The surface that this nanobody covered in the models was rich in aromatic side chains and lay across strands and helices of the target, a lytic transglycosylase catalytic protein from Calditerrivibrio nitroreducens. All structures and binding effects described here were computational estimates, and none was checked by experiment.

Target sequence: MKTFFCLLLSFISSVAYPYCFDEAEKIYNVNKELLIAIAKVESNMRPDAINWNRNGTFDYGVMQINSAWYYELGEEKWHKLADPCENVKTGAMILSKCIKKYGFNWKAVDCYNKGSKASDFSSYVLKVYKQLVSSSKNKKVMDQ

Starting nanobody: EVQLVESGGGLVQAGGSLRLSCVASGITVSTRIMAWYRQPPGNERDWVATIFKDKTSYADSVKGRFTVSRDNAKNTLYLQMNSLEPEDTATYYCWDLRYRIWGQGTLVTVSS

Here is the predicted structure of the unmutated complex.
Amino acid sequence: MKTFFCLLLSFISSVAYPYCFDEAEKIYNVNKELLIAIAKVESNMRPDAINWNRNGTFDYGVMQINSAWYYELGEEKWHKLADPCENVKTGAMILSKCIKKYGFNWKAVDCYNKGSKASDFSSYVLKVYKQLVSSSKNKKVMDQ
Amino acid sequence: EVQLVESGGGLVQAGGSLRLSCVASGITVSTRIMAWYRQPPGNERDWVATIFKDKTSYADSVKGRFTVSRDNAKNTLYLQMNSLEPEDTATYYCWDLRYRIWGQGTLVTVSS
Repeated sequence: MKTFFCLLLSFISSVAYPYCFDEAEKIYNVNKELLIAIAKVESNMRPDAINWNRNGTFDYGVMQINSAWYYELGEEKWHKLADPCENVKTGAMILSKCIKKYGFNWKAVDCYNKGSKASDFSSYVLKVYKQLVSSSKNKKVMDQ
Repeated sequence: EVQLVESGGGLVQAGGSLRLSCVASGITVSTRIMAWYRQPPGNERDWVATIFKDKTSYADSVKGRFTVSRDNAKNTLYLQMNSLEPEDTATYYCWDLRYRIWGQGTLVTVSS
């Protein structure tokens, strides 16, 4: 009796923010192991990561969403990007646009970083590949 | 209607200080990604500084000399400019990223 009541209170007081890689995979039809690899390359999974660019923009959160997206997302959705789940879902949406444009290949992965200037070979692609290879379950995601 | 009104420009000697203000209406500055830009005479607009929440970034040419801040009660963005140089002579503009609007600008002239 008391143990059940304590568990309910513990659940209510506990705030855990999953990254939602499974959910993002389902919503945007993108591979979750690839999303995890990108998140590790972009921020080492840190929800509060900020990297400033020379043009006055910055990249924000787990998936390093560029501040130019503020215009399209609007104020409310942008501020939700502090939440790792919302950040990962937004990154998955961006990756899905790259995959629709270039197909499921390394150019689409580079598109996440470079947009229309994507190539099949870059230092970014090599970093993501290394993250995938470091997991034995991830070796087959992007076989050459 | 969103409006940005810059003020506080003027003539100042090299080494001097100046504080620019950008009073906003139609938006709340505390929640925005906002920036300062400047346009030197006869040149393109250059990025100066960006603010988001309590995070700021500066162009290399002004880092350590300029500080962007805001007063949420006055709905105002500030640019504190110290150790001014003649190369800082420009019209300074406030910018809101969401609406992609400019103010009318305020002229800063730094004499040698």

Residues were numbered sequentially along each chain, without an antibody numbering scheme. The target's strands presented I50, W52, G56, F58 and Y60, and its helices presented S67, Y70, Y71, E75, W78 and H79. Initially, the binder's CDR1 reached toward Y70 and E75, CDR2 lay mainly against the strands, and CDR3 met Y70 and Y71. Each candidate was made from, and compared with, the parent sequence, meaning the best design up to that point.

## Candidate 1: I33S and F52Y

The binder mutations I33S in CDR1 and F52Y in CDR2 were together predicted to be damaging. In the parent sequence, I33 rested against the target's F58, Y70 and W78, while F52 met its F58, Y60, W78 and H79. The candidate had no reliable binding pose. Serine removed nonpolar bulk and tyrosine added a hydroxyl, and either could have disturbed this aromatic patch.

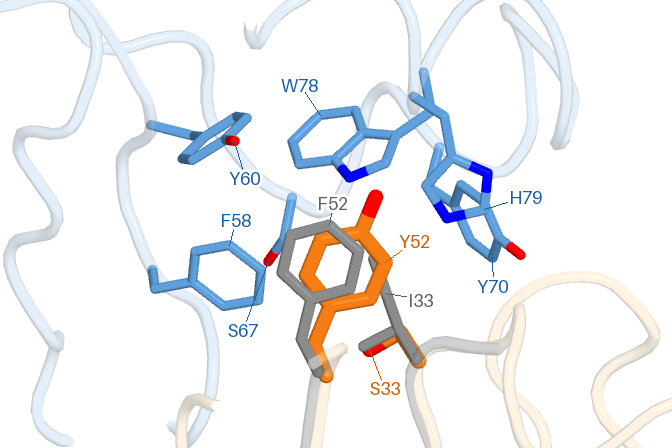
F52Y and I33S overlaid on the parent sequence's pose near target F58, Y70 and W78, with old side chains gray, new ones orange and target residues blue. In every panel, a dashed line is a polar contact in that particular model; only those that persist from model to model count as bonds in the text.

## Candidate 2: F52W

On its own, F52W was predicted to be beneficial. The binder's new tryptophan kept the contacts with target F58, Y60 and W78 but lost the one with H79. Elsewhere, binder R98 gained a hydrogen bond to the backbone of target Y71. The broader indole ring probably covered the aromatic patch more fully, and F52W was carried forward.

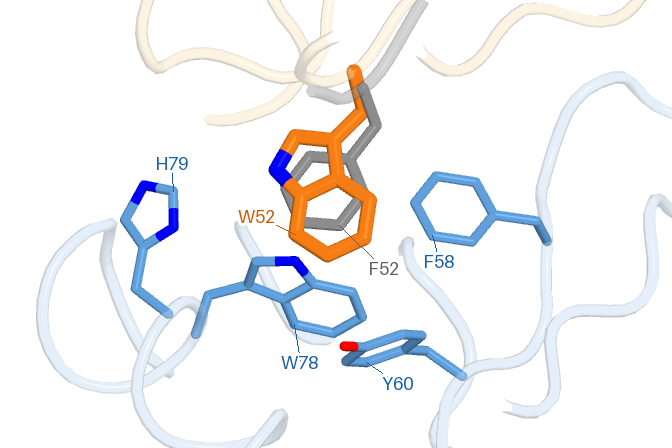
F52W beside target F58, Y60, W78 and H79.

## Candidate 3: T56N

The CDR2 mutation T56N was predicted to be neutral. Threonine and asparagine both only grazed the target's W52, so exchanging one small polar side chain for another presumably mattered little. The parent sequence kept T56.

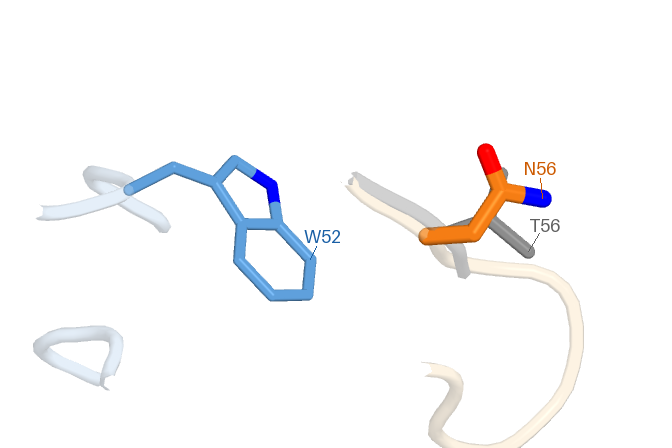
T56N next to target W52.

## Candidate 4: I33F and K55R

Combining I33F with the CDR2 mutation K55R was computed to be unfavorable. Binder I33 had fitted among target F58, Y70 and W78, and binder K55 had leaned on target I50, but the candidate could not be placed with confidence. A rigid phenyl ring may have been a poor shape for the space that isoleucine filled. Arginine preserved the charge at 55, though its bulkier tip could also have contributed.

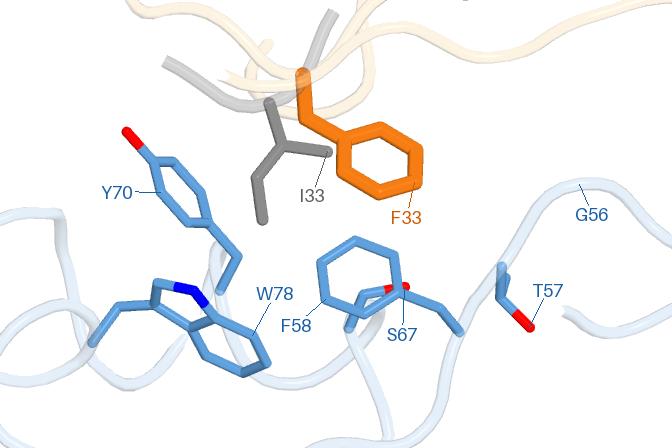
I33F among target F58, Y70 and W78.

## Candidate 5: I33Q and K53Y

I33Q, paired with K53Y in CDR2, was predicted to be strongly deleterious, and no dependable pose emerged. Binder K53 had made no lasting contact with the target, whereas I33 had touched three of its aromatic rings. A polar amide would be expected to suit those rings poorly. Serine, phenylalanine and glutamine at 33 had each accompanied a loss of the pose, which suggested a need for a compact aliphatic residue, although none was tested alone.

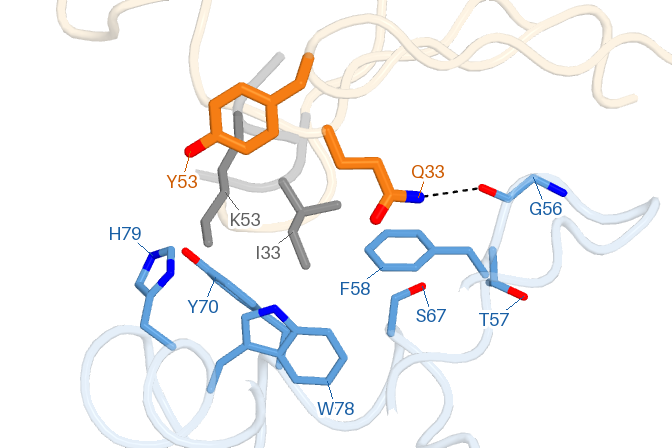
I33Q and K53Y with target F58, Y70, W78 and H79.

## Candidate 6: R32Y

In CDR1, R32Y was predicted to be tolerated, with essentially no change. The binder's arginine had formed a salt bridge with target E75, and tyrosine packed against that glutamate instead. Salt bridges near solvent often contribute little net energy, which may explain why packing could substitute. R32 stayed in the parent sequence.

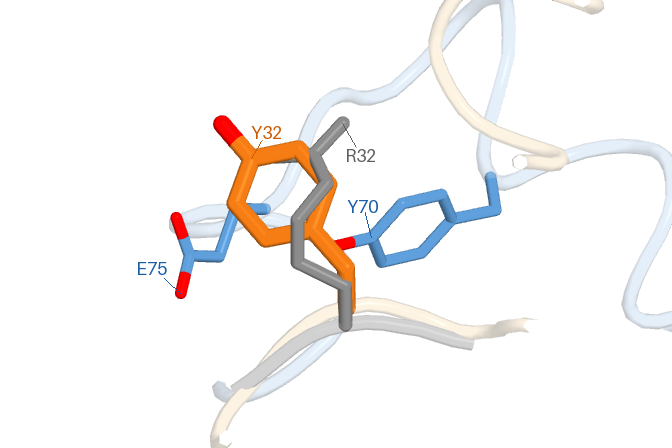
R32Y near target Y70 and E75.

## Candidate 7: R98G and R100K

Two CDR3 mutations, R98G and R100K, were jointly predicted to be highly advantageous. Binder R98 had lain against target Y70, Y71 and G74 and hydrogen-bonded to the Y71 backbone, while glycine merely brushed the two tyrosines. Lysine at 100 packed on Y71 as arginine had.

The contacts alone did not explain the gain. Glycine can adopt backbone angles that other residues cannot, so the loop may have settled more comfortably, but the lysine's share could not be separated. Both mutations entered the parent sequence.

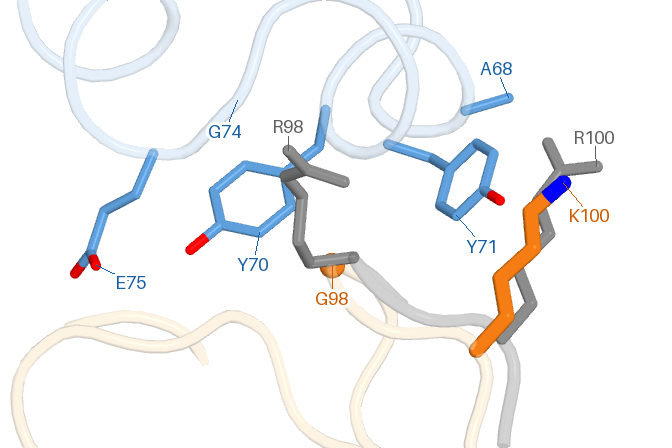
R98G and R100K facing target Y70, Y71 and G74.

## Candidate 8: R32Q and K53F

R32Q with K53F was computed to be unfavorable. The binder's salt bridge to target E75 became a hydrogen bond, and its new F53 reached target H79. Binder T31 and W52 also gained packing against H79, and T31 gained a backbone hydrogen bond to target Y70.

A longer list of contacts therefore did not mean better predicted binding, and the cause remained unclear. Losing the salt bridge was an incomplete explanation, since R32Y had been tolerated. The parent sequence was retained.

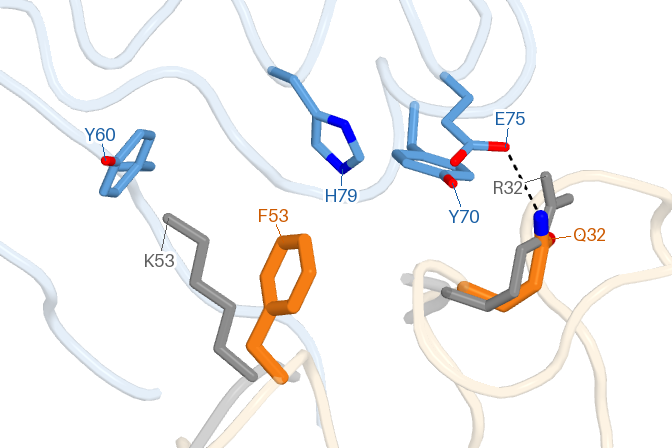
R32Q and K53F near target Y70, E75 and H79.

## Candidate 9: T56G and S57A

The adjacent CDR2 mutations T56G and S57A were predicted to be deleterious. Before and after, binder position 56 skimmed target W52 and position 57 packed against it, so the contacts offered no explanation. Added flexibility from glycine or the removal of two hydroxyl groups might have been responsible. Neither mutation was kept.

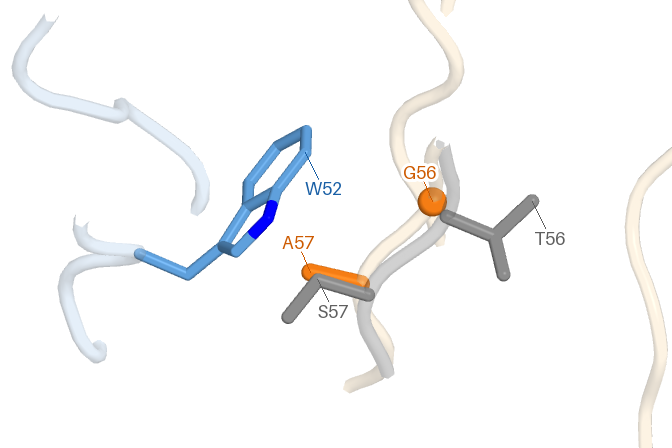
T56G and S57A alongside target W52.

## Candidate 10: W52F and K100G

Together, W52F and K100G were predicted to be severely damaging. At binder position 52, phenylalanine still met target F58 and Y60 but no longer reached W78. At 100, glycine left only a faint contact with target Y71, where lysine had packed. Binder R32 gained a hydrogen bond to target Y70, evidently too little to compensate. Candidate 2 had already favored tryptophan over phenylalanine, and uncovering Y71 plausibly added to the cost.

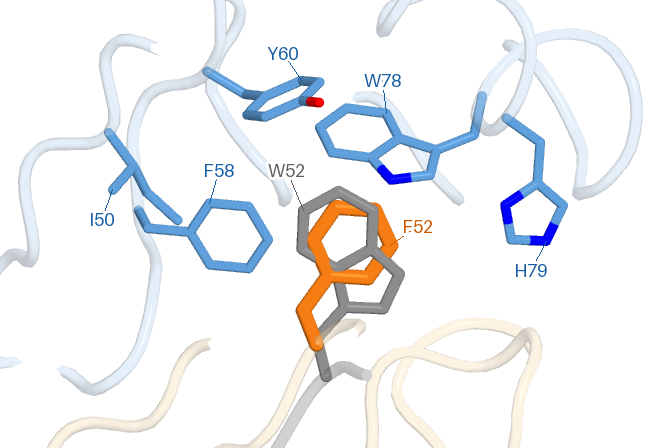
W52F with target F58, Y60 and W78.

## Candidate 11: T50D and L97D

T50D in CDR2 and L97D in CDR3 were computed to be very unfavorable as a pair, and the model found no convincing pose. Binder T50 had packed on target W52 and hydrogen-bonded to the backbone of target G56, while binder L97 had rested on target S67 and Y70. Shielding a carboxylate from water is costly, so aspartate probably suited one or both sites poorly.

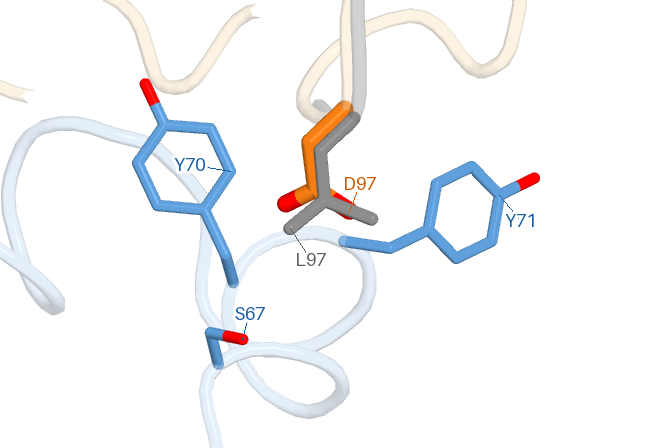
L97D overlaid on the parent sequence's pose beside target S67, Y70 and Y71.

## Candidate 12: T50I and W52Q

A large deleterious effect was predicted for T50I with W52Q, which also left the pose uncertain. Isoleucine lacked the hydroxyl that binder T50 could offer to the backbone of target G56. Glutamine lacked the ring that binder W52 had laid against target F58, Y60 and W78. Either loss could have accounted for the result.

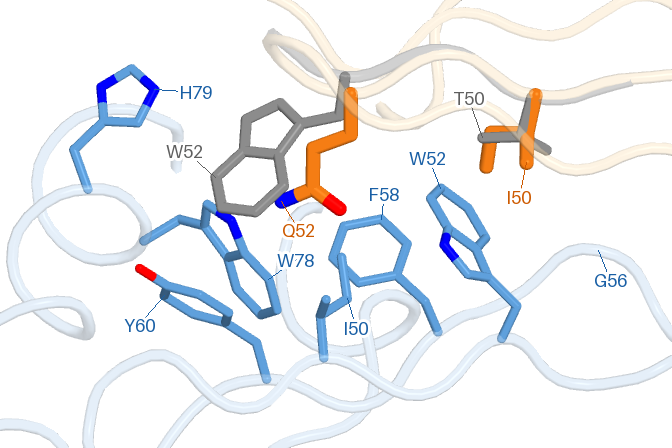
T50I and W52Q overlaid on the parent sequence's pose near target W52, G56, F58, Y60 and W78.

## Candidate 13: S57V

The single mutation S57V was predicted to be highly damaging. Binder S57 had packed against target W52, but with valine no trustworthy pose remained. A hydrophobic residue might seem a natural partner for tryptophan, yet valine branches right next to the backbone and may have crowded this contact or strained CDR2.

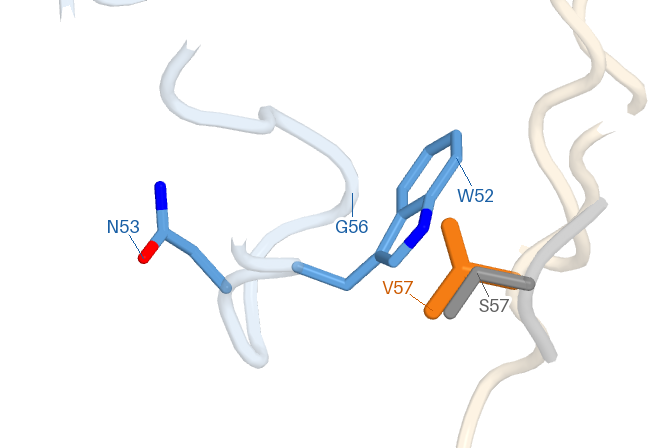
S57V near target W52, N53 and G56.

## Candidate 14: S30G and S57D

S30G in CDR1, together with S57D, was predicted to be advantageous. Binder position 30 had no persistent target contact in either form, and aspartate at 57 packed on target W52 as serine had. These contacts did not reveal which mutation helped. Aspartate, like serine, is small, polar and unbranched at the beta carbon, a combination that neither alanine nor valine offered. Both mutations were carried forward.

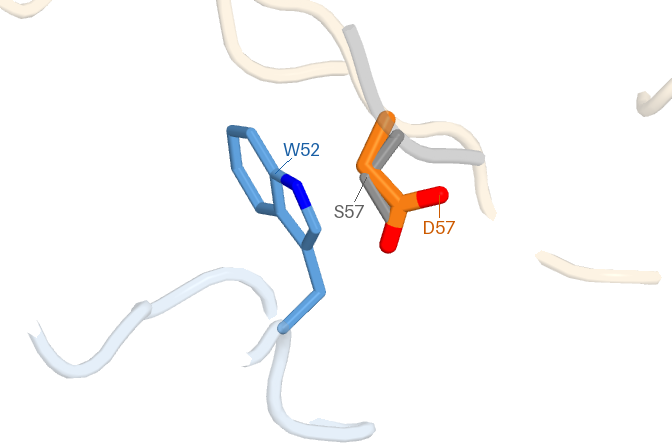
S57D against target W52.

## Candidate 15: G98S

G98S alone was computed to be strongly unfavorable. The binder's glycine had only lightly touched target Y70 and Y71, whereas serine packed against Y70. That even this small side chain carried a large predicted cost suggested that CDR3 needed glycine's conformational freedom or lack of bulk, consistent with candidate 7. G98 was retained.

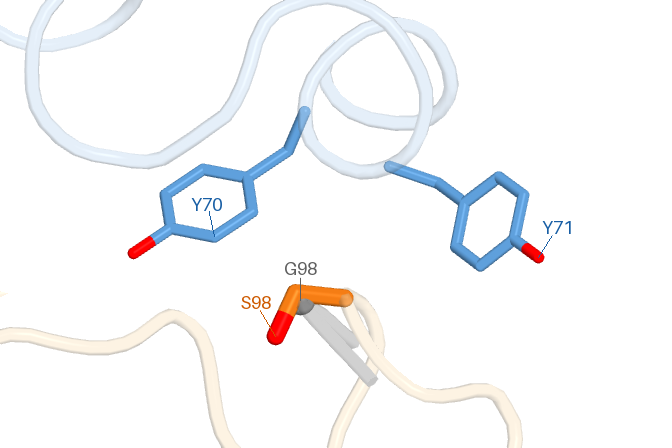
G98S beside target Y70 and Y71.

## The final design and the target's preferences

Candidate 14 was the best design overall, carrying S30G, F52W, S57D, R98G and R100K. Its predicted binding was far better than that of the starting nanobody, although the modeled interface was only moderately certain.

Final nanobody: EVQLVESGGGLVQAGGSLRLSCVASGITVGTRIMAWYRQPPGNERDWVATIWKDKTDYADSVKGRFTVSRDNAKNTLYLQMNSLEPEDTATYYCWDLGYKIWGQGTLVTVSS

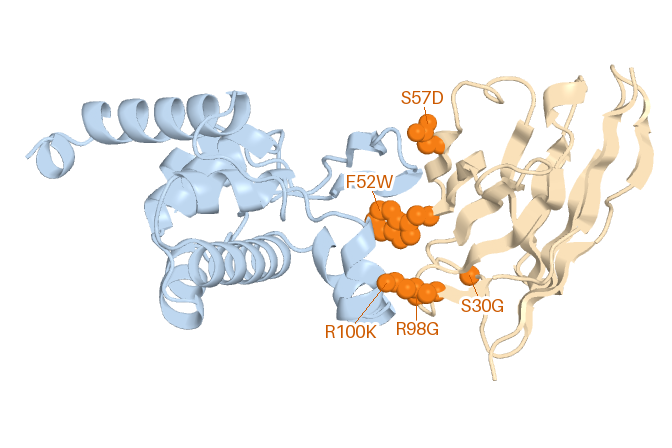
The final complex, with the target pale blue, the binder pale orange and the side chains that differ from the start as orange spheres.

The predictions favored covering the target's F58, Y60 and W78 with tryptophan at binder position 52, with the compact I33 alongside. Against target Y70 and Y71, they favored a CDR3 with nonpolar L97, glycine at 98 and a long side chain such as lysine at 100. Around target W52 and G56, they favored the hydrogen-bonding T50 and a small polar residue at 57. Binder W47 packed on target N55 and G56, and K55 on target I50, while the position facing target E75 accepted arginine or tyrosine.

The clearest mutations to avoid were valine at binder position 57 and serine at 98, each predicted to be very damaging alone. Paired mutations argued less directly against replacing I33 or T50, shrinking 52 or 100, and placing an acid at 97. Overall, the models favored well-fitted packing on the target's aromatic rings over simply adding contacts.